User: The target is the plasmid maintenance system killer protein from Bacteriovoracales, possibly just one domain of it, and the binder is a nanobody.
Target sequence: MFKVVLTKKCSNNLVKQKKEGSLSDDDFILIRTWISEMSIFGPDYIESCGNWNDHELKGDRIGQRSSSFSSGGRIIYKVKNNKIEISVVKITAEHN
Starting nanobody sequence: QVQLQESGGGLVMTGGSLRLSCAVSGRILSDTIMAWFRQAPGKEREFVSGMSWSDGRKYSADSVKDRFTISRDKTKNTVYLQMNSLKPEDTAVYYCAALTVTFDVDYAEIVKETYWGQGTQVTVSS

Modelled complex:
């Protein structure tokens, strides 16, 4: 199984987003689902399954990846061996 | 809390088939991943196949993906592993597992819980 961790900054930000209502209960279900799938199936599955629209990032985030859990919801992370470190979980401006 | 009971293991000849069952006692949360792992003597426990309980999305290790199929019956709270074209290297104790992940907003923490069955022996003879 793969080890999934959050950065301290990401952890603090998630608490804030929950308190402010920026992330809904449904958003947290999707985030938990992603963490479960990453923990058991690993990054190759997340990358290939298509459900998360997973892709590499460029520029300031080169070496990191993005998964989408909703139209505006993103999980930004990096992979080293069997460790997945989540650096950002955010909601962006709405897209249809 | 979740309890898992495997059954269906046994002795089978190379090329044969077995169907493993995992009866789940307790409530399975929608974000639970149900999985099969196996452990051969002197080896570490390895992932075999898994699926999302809620929507049935599944993934299997490359070594078994053409031969083994995971499924579930939500009405019976049961997970299955259909094993076809069995080989001697498939000999192992097979474990059912349930992984449930929660996020504790009070502590900004991912809390991961894994429940294991006691295992069922599969032996493939040549």
């Amino acid at each position: 199984m793969f080890k999934v961790v959050l950065t301290k900054k990401c952890s603090n930000n998630l608490v804030k987003q929950k308190k402010e209502g920026s992330l809904s209960d449904d958003d947290f279900i999707l985030i938990r689902t992603w963490i479960s799938e990453m923990s058991i199936f690993g990054p190759d599955y997340i990358e290939s399954c298509g459900n998360w629209n997973d892709h590499e990032l460029k520029g300031d985030r080169i070496g990191q990846r993005s998964s989408s859990f909703s139209s505006g919801g993103r999980i930004i992370y990096k992979v080293k061996n069997n460790k997945i470190e989540i650096s950002v979980v955010k909601i962006t401006a709405e897209h249809n | 809390q979740v309890q898992l009971q495997e059954s269906g293991g046994g002795l089978v000849m190379t090329g044969g088939s077995l169907r493993l069952s995992c009866a789940v006692s307790g409530r399975i949360l929608s974000d639970t991943i149900m999985a099969w792992f196996r452990q051969a003597p002197g080896k570490e426990r390895e992932f075999v196949s898994g699926m999302s309980w809620s929507d049935g999305r599944k993934y299997s290790a490359d070594s078994v993906k053409d031969r083994f199929t995971i499924s579930r019956d939500k009405t019976k709270n049961t997970v299955y592993l259909q094993m076809n074209s069995l080989k001697p290297e498939d000999t192992a104790v097979y474990y059912c597992a349930a992984l449930t992940v929660t996020f504790d907003v009070d502590y900004a923490e991912i809390v991961k819980e894994t429940y294991w069955g006691q295992g069922t022996q599969v032996t493939v003879s040549s």
Every structure and every outcome discussed here is computed, inferred from how a structure prediction model rates the interface, and none is measured. First design: true or false, relative to the parent, Ile33 to Pro would favor binding to the target?

Reply: Counting straight along the nanobody chain, Ile33 is in CDR1, where it rests against the target's Ser36, Glu37, Ile40 and Phe41. False; binding is predicted to be about unaffected, so the starting sequence stays the parent. Pro33 keeps only Ser36 and Ile40. Nearby, the binder's Arg57 loses its salt bridge with the target's Glu37, while Ser54 and Asp55 gain hydrogen bonds to Glu37 and Asn51. Those gains may offset the losses.

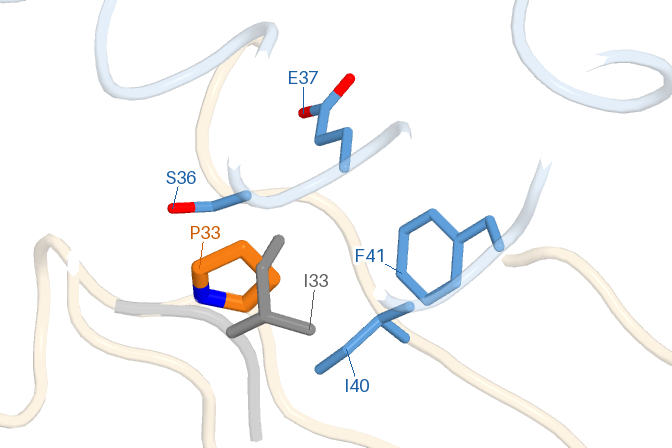
Ile33 to Pro, with the old side chain in gray, the new one in orange and the target's Ser36, Glu37, Ile40 and Phe41 in blue. Only one of the repeated predictions is pictured each time, with dashes for its possible hydrogen bonds; the description keeps to bonds found in a majority of the models.

User: Next is Thr102 to Tyr. Does this variant hold on to the target more tightly?

Reply: Thr102 is in CDR3 and makes only slight contact with the target's Arg32. Seemingly yes; the predicted grip is better, and Tyr102 joins the parent. The listed contact hardly changes, since Tyr102 also meets Arg32 only lightly, so the contacts don't explain the gain. A larger, aromatic side chain may simply offer more surface beside that arginine.

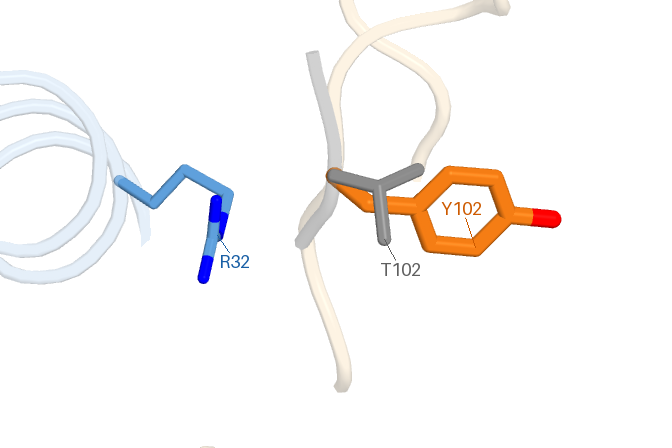
Thr102 to Tyr beside the target's Arg32.

User: With Tyr102 in place, take Gly50 to Ser. Is that variant a weaker or stronger partner for the target?

Reply: Gly50 is in CDR2, just brushing the target's Phe41. Weaker, it appears, and by a large predicted margin, so the parent is unchanged. The model no longer places residue 50 reliably against the target. Glycine has no side chain, and there may be little room here for even a small one.

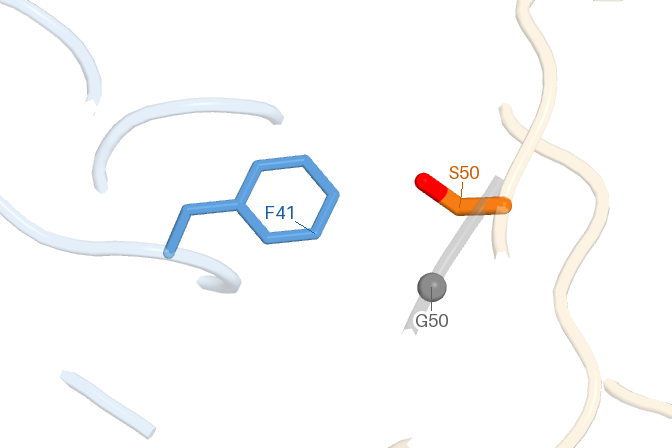
Gly50 to Ser near the target's Phe41.

User: Now two changes together: Ile33 to Gly and Tyr59 to Ser. Can I order this design without worrying about losing binding?

Reply: In the parent, Ile33 lies against the target's Ser36, Glu37, Ile40 and Phe41, and Tyr59, in CDR2, against its Phe41 and Tyr45. No, predicted binding drops, and the parent stays. Gly33 is left with a faint touch on Ile40, whereas Ser59 still reaches both of its old neighbors. Lost nonpolar surface is a likely cause, but the pair can't show how much each change costs.

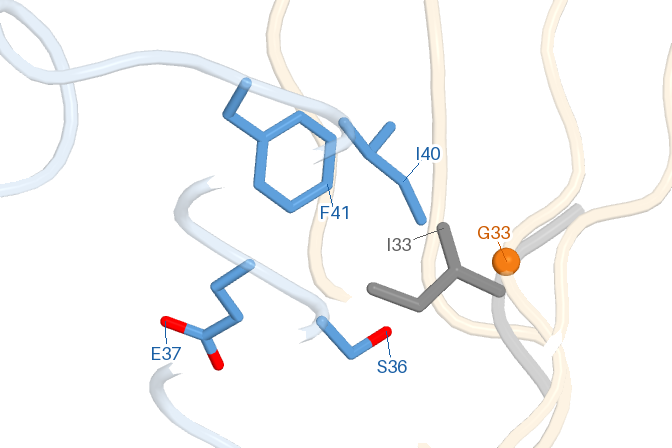
Ile33 to Gly, from the paired design, with the target's Ser36, Glu37, Ile40 and Phe41.

User: Another pair: Gly50 to Arg and Tyr102 to Gly. With respect to the target, would you kindly let me know whether this variant is predicted to be an improvement on the parent?

Reply: Both old residues make only light contact, Gly50 with the target's Phe41 and Tyr102 with its Arg32. No, it is a large predicted step backward, and the parent carries on. Neither new residue is positioned with any certainty. Arginine is far bulkier than glycine, so crowding at position 50 is plausible, but removing the tyrosine may contribute too.

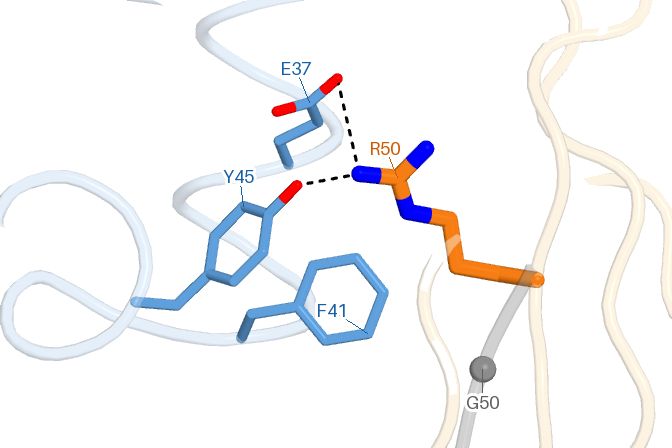
Gly50 to Arg, from the paired design, with the target's Glu37, Phe41 and Tyr45.

User: Turning to CDR3, combine Phe103 to Trp with Tyr107 to Trp. In which direction does that shift affinity for the target?

Reply: Phe103 sits among the target's Leu14, Phe28, Ile31 and Arg32, and Tyr107 lies against its Lys18 and Phe28. Downward; affinity is predicted to drop, and the parent is kept. Trp103 stays by Leu14 and picks up Leu6 and Ile35, but gives up the other three. Trp107 has no lasting contact. The larger rings may not fit the places the old ones held, though the two effects can't be separated.

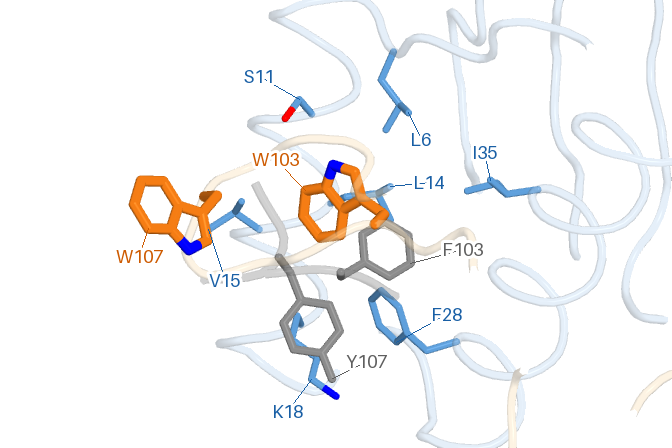
Phe103 to Trp and Tyr107 to Trp, with the target's Leu6, Ser11, Leu14, Val15, Lys18, Phe28 and Ile35.

User: Keep Tyr107 to Trp, but pair it with Phe103 to Tyr. True or false: relative to the parent, this would favor binding to the target?

Reply: The starting contacts are the same: Phe103 with the target's Leu14, Phe28, Ile31 and Arg32, and Tyr107 with its Lys18 and Phe28. False; it is predicted to disfavor binding strongly, so the parent holds. Neither Tyr103 nor Trp107 settles into a dependable position. Tyrosine's polar hydroxyl may be unwelcome in this mostly nonpolar area, but the shared Trp107 change could also be to blame.

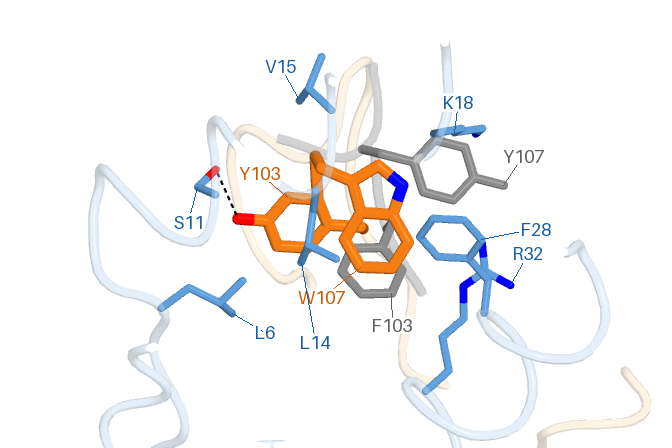
Phe103 to Tyr and Tyr107 to Trp, with the target's Leu6, Ser11, Leu14, Val15, Lys18, Phe28 and Arg32.

User: What about Tyr59 to Ile alone? Does that variant hold on to the target more tightly?

Reply: Tyr59 rests against the target's Phe41 and Tyr45. Seemingly not; its predicted grip loosens greatly, and the parent remains. Ile59 still meets both residues, so the list of contacts doesn't account for the fall. What disappears is an aromatic ring beside two aromatic target residues, which is a reasonable suspect.

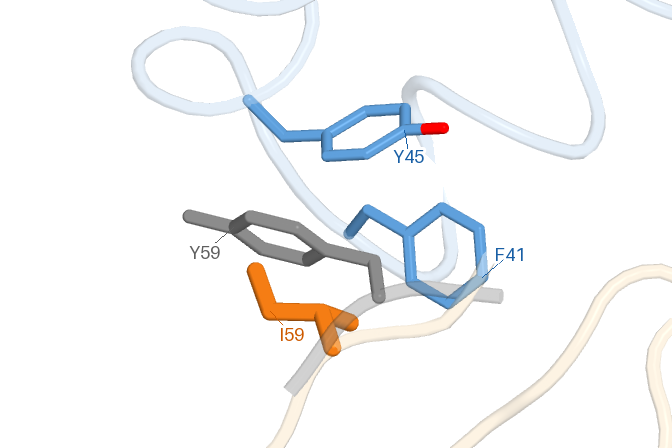
Tyr59 to Ile beside the target's Phe41 and Tyr45.

User: Staying in CDR2, change Ser52 to Arg. Is this variant a weaker or stronger partner for the target?

Reply: Ser52 has no steady contact with the target. Stronger, it appears from the prediction, and Arg52 enters the parent. The new side chain forms a salt bridge with the target's Glu37, hydrogen bonds to Ser36 and to the backbone of Thr33, and lies against Thr33. A positive charge meeting the target's negative glutamate probably helps.

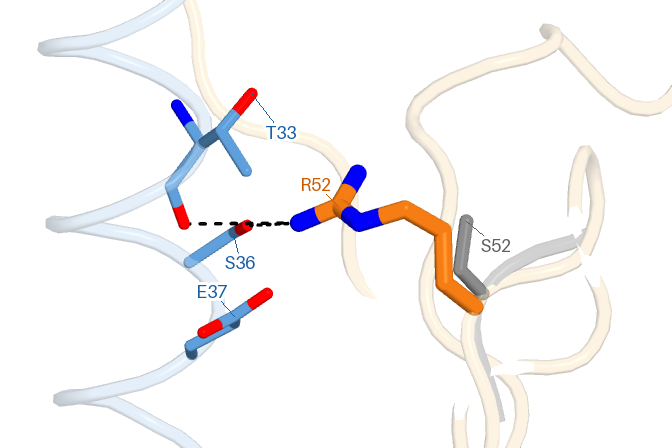
Ser52 to Arg with the target's Thr33, Ser36 and Glu37.

User: From that parent, try Tyr107 to Arg together with Ile110 to Leu. Can I order it without worrying about losing binding?

Reply: Tyr107 touches the target's Lys18 and Phe28, while Ile110, also in CDR3, touches its Val4, Val5, Leu6 and Ile35. Yes, predicted binding holds about steady, though with no gain the parent stays as it was. Arg107 loses its steady contacts, and Leu110 keeps just Leu6 and Ile35. Elsewhere in the binder, Phe103 trades the target's Ile31 and Arg32 for Leu6 and Ser11, Leu99 reaches Met1, and Ala108 loses a backbone hydrogen bond to Ser11. These shifts may roughly cancel.

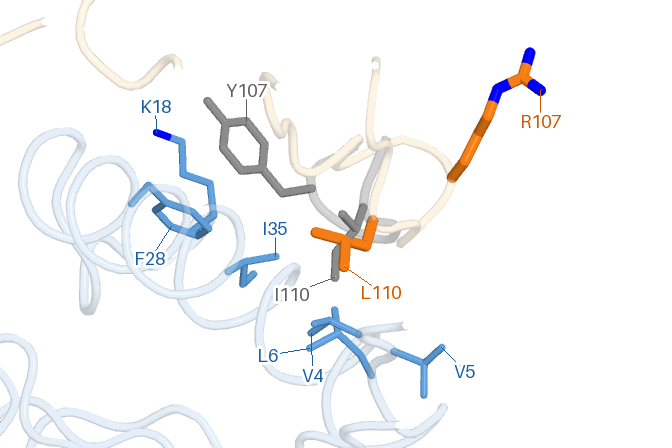
Tyr107 to Arg and Ile110 to Leu, with the target's Val4, Val5, Leu6, Lys18, Phe28 and Ile35.

User: Back to CDR1 with Ile33 to Val. With respect to the target, would you kindly let me know whether it is predicted to be an improvement on the parent?

Reply: Ile33 still lies against the target's Ser36, Glu37, Ile40 and Phe41. No, it is a predicted step backward, and the parent is retained. Val33 keeps all four contacts, so they don't explain the result. Valine is slightly smaller, but the near-neutral proline result, seen in the starting sequence, warns against a simple size rule.

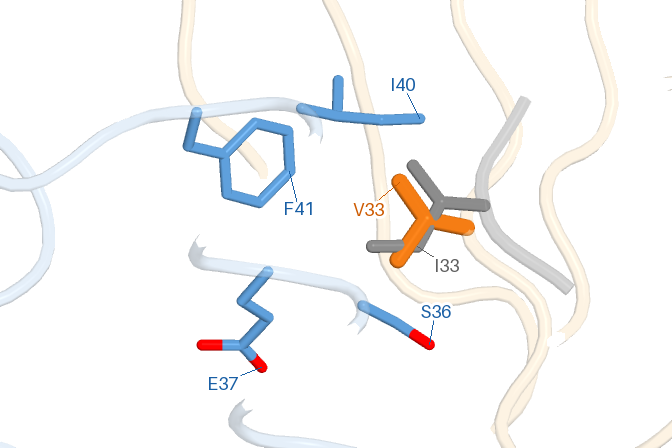
Ile33 to Val with the target's Ser36, Glu37, Ile40 and Phe41.

User: Consider Tyr102 to Leu with Phe103 to Asp. Predict the direction in which this pair shifts affinity for the target.

Reply: Tyr102 lightly touches the target's Arg32, and Phe103 sits among its Leu14, Phe28, Ile31 and Arg32. Downward; a large drop in affinity is predicted, and the parent is unaltered. Neither replacement has a trustworthy position at the interface. Putting a charged aspartate among mostly nonpolar residues is a likely problem, though losing Tyr102 may add to it.

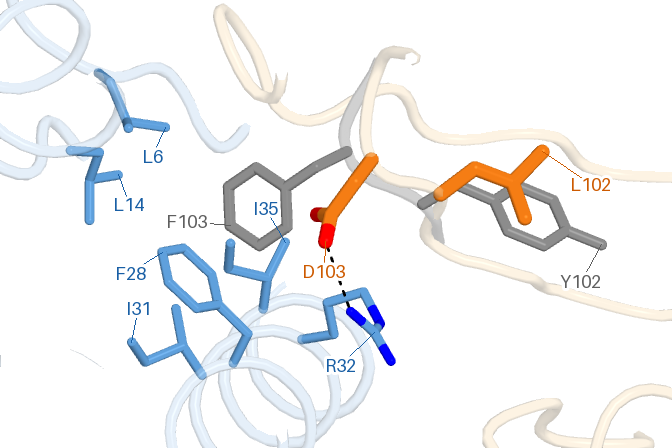
Tyr102 to Leu and Phe103 to Asp, with the target's Leu6, Leu14, Phe28, Ile31, Arg32 and Ile35.

User: Now Arg57 to Val plus Asp106 to Ile. True or false: relative to the parent, this would favor binding to the target?

Reply: Arg57, in CDR2, makes a salt bridge with the target's Glu37, and Asp106, in CDR3, grazes its Val15. False; it is predicted to disfavor binding, so the parent survives. Val57 only skims Tyr45, and Ile106 makes no stable contact. The binder's Phe103 also leaves Arg32, and Tyr107 leaves Lys18 and Phe28. Uncharged valine can't replace the salt bridge, which probably matters, but the pair doesn't isolate it.

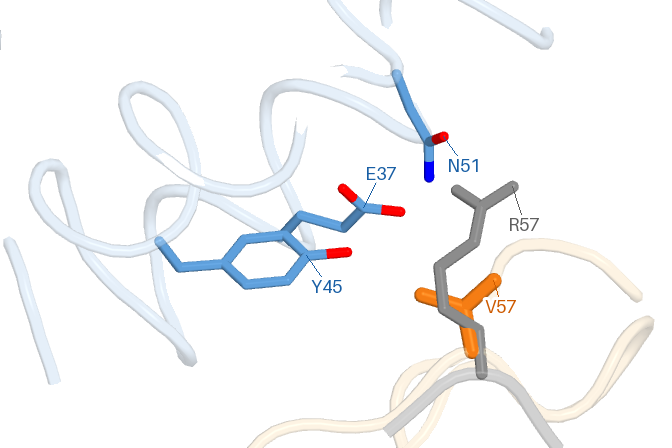
Arg57 to Val, from the paired design, with the target's Glu37, Tyr45 and Asn51.

User: Next, Leu99 to Ala and Thr114 to Ile. Does this variant hold on to the target more tightly?

Reply: Both positions are in CDR3. Leu99 rests on the target's Ser36 and Ile40, and Thr114 on its Met1. Seemingly yes; the predicted grip improves, and both changes join the parent. Ala99 keeps Ile40, and Ile114 keeps Met1. Around them, the binder's Thr100 now meets Arg32, and Val101 gains a backbone hydrogen bond to Ser36 and contact with Ser39, while Phe103 leaves Phe28. Nonpolar isoleucine should suit Met1, but credit can't be divided between the two changes.

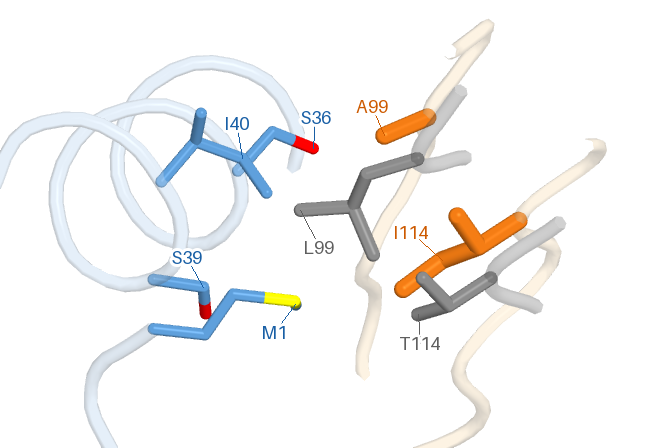
Leu99 to Ala and Thr114 to Ile, with the target's Met1, Ser36, Ser39 and Ile40.

User: With Ala99 and Ile114 aboard, make the single change Asp31 to Ser. Is it a weaker or stronger partner for the target?

Reply: Asp31, in CDR1, lies against the target's Arg32 and forms a salt bridge with it. Weaker, it appears, with a large predicted loss, and the parent stands. Ser31 still touches Arg32, and its backbone hydrogen-bonds to Ser36, but the salt bridge is gone. Losing the negative charge opposite an arginine is the likely cost.

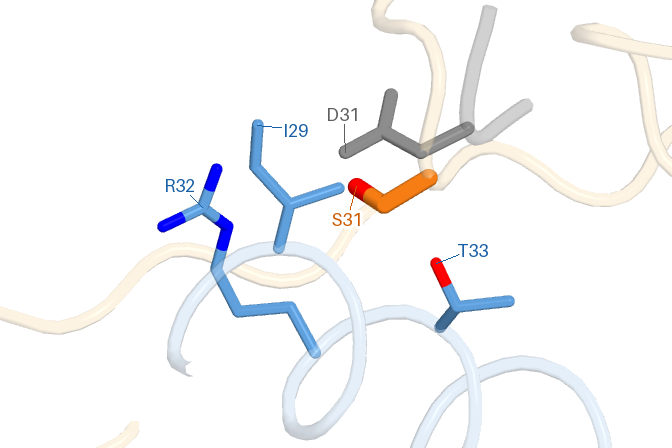
Asp31 to Ser with the target's Ile29, Arg32 and Thr33.

User: Suppose Asp31 to Ser comes with Leu29 to Phe. Can I order that without worrying about losing binding?

Reply: Asp31 has the same contact and salt bridge with the target's Arg32; Leu29, also in CDR1, has no steady contact. No, predicted binding drops, and the parent is kept. Ser31 touches Arg32 without a salt bridge, and Phe29 remains out of steady contact. The fall is smaller than with Ser31 alone, so Phe29 may soften it, but no contact shows how.

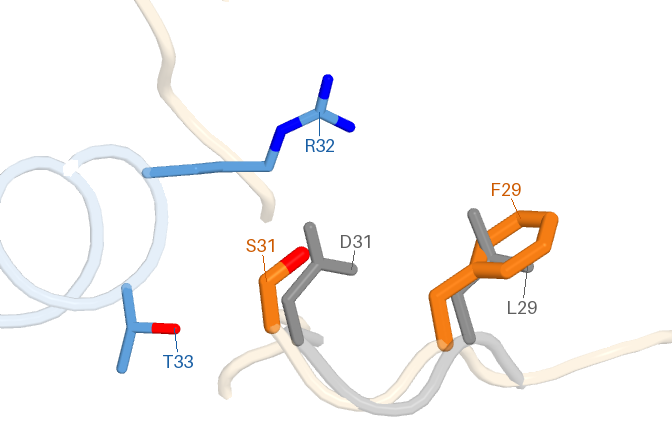
Asp31 to Ser and Leu29 to Phe, with the target's Arg32 and Thr33.

User: Then combine Ile33 to Val with Ile110 to Leu. With respect to the target, would you kindly let me know whether this is predicted to be an improvement on the parent?

Reply: Ile33 touches the target's Ser36, Glu37, Ile40 and Phe41, and Ile110 its Leu6 and Ile35. No, it is a large predicted step backward, and the parent continues. Val33 keeps its four neighbors, and Leu110 even adds Val4. The only listed loss is the binder's Thr100 leaving Arg32, which hardly seems enough to explain so large a fall.

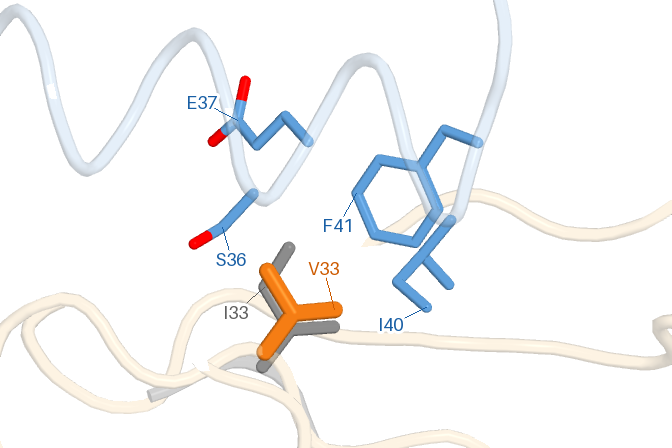
Ile33 to Val, from the paired design, with the target's Ser36, Glu37, Ile40 and Phe41.

User: Try Asp31 to Ser with Lys112 to Leu. Predict the direction in which this shifts affinity for the target.

Reply: Asp31 pairs with the target's Arg32 as before, while Lys112, in CDR3, has no steady contact. Downward; affinity is predicted to drop, and the parent stays put. Ser31 touches Arg32 and Thr33 and makes a backbone hydrogen bond to Ser36, and Leu112 gains Ser39. The binder's Val101 moves its backbone hydrogen bond from Ser36 to Arg32. The new contacts may not repay the lost salt bridge.

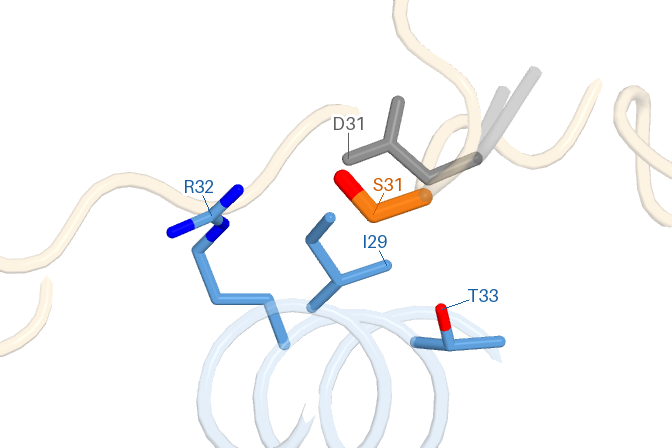
Asp31 to Ser, from the paired design, with the target's Ile29, Arg32 and Thr33.

User: And Asp31 to Ser with Tyr107 to Thr: true or false, relative to the parent, it would favor binding to the target?

Reply: Asp31 holds its salt bridge with the target's Arg32, and Tyr107 in this parent has no steady contact. True; binding is predicted to improve, and both changes are carried forward. Ser31 still touches Arg32 but has no salt bridge, and Thr107 makes no steady contact, so the contacts don't explain the gain. Since Ser31 alone is predicted to do much worse, the benefit seems to depend on the combination.

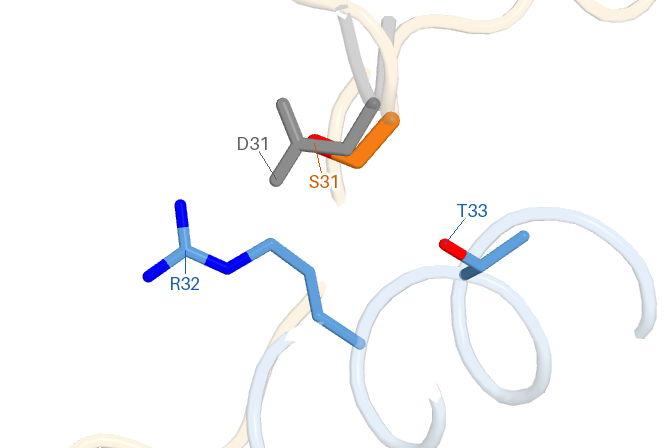
Asp31 to Ser, from the paired design, with the target's Arg32 and Thr33.

User: Which design is the best overall, then?

Reply: It is this last one, predicted to be far better than the start. It carries Ser31, Arg52, Ala99, Tyr102, Thr107 and Ile114.
Final nanobody sequence: QVQLQESGGGLVMTGGSLRLSCAVSGRILSSTIMAWFRQAPGKEREFVSGMRWSDGRKYSADSVKDRFTISRDKTKNTVYLQMNSLKPEDTAVYYCAAATVYFDVDTAEIVKEIYWGQGTQVTVSS

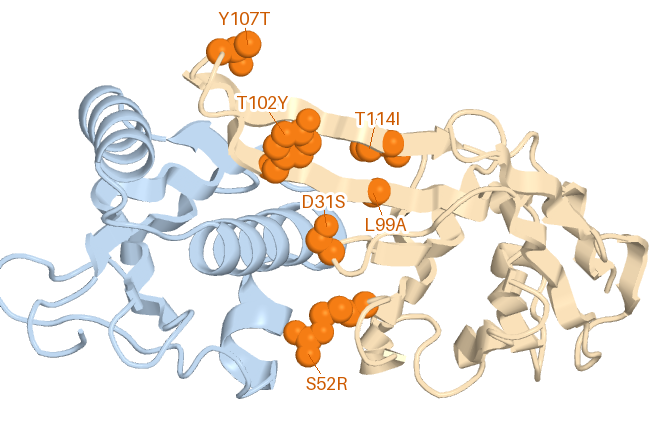
The whole final complex, with the target in pale blue, the nanobody in pale orange and the side chains that differ from the start as orange spheres.

User: So what does this target want from a binder?

Reply: The predictions favor a mostly nonpolar interface with a few well-placed charges. In CDR3, keep Phe103, which in the final model lies against the target's Leu6, Ser11, Leu14 and Val15; designs with Trp, Tyr or Asp there all do worse, though always alongside a second change. Ile110 covers Leu6 and Ile35, and Leu is tolerated in one pair but not in another. A nonpolar residue at 114 suits Met1, and a small one at 99 is acceptable, though those two were only changed together. Tyr102 is favored near Arg32.

In CDR2, leave Gly50 without a side chain and keep Tyr59 aromatic beside Phe41 and Tyr45. Put arginine at 52 to meet Glu37. Keeping Arg57 also looks wise: in the final model it hydrogen-bonds to Asn51.

In CDR1, Ile33 is the safest choice against Ser36, Ile40 and Phe41. Avoid Val there, be wary of Gly, and treat Pro as neutral only in the starting sequence. Position 31 depends on its partners: keep Asp opposite Arg32 unless Ser31 comes with Thr107, and don't assume that pair would work in another parent.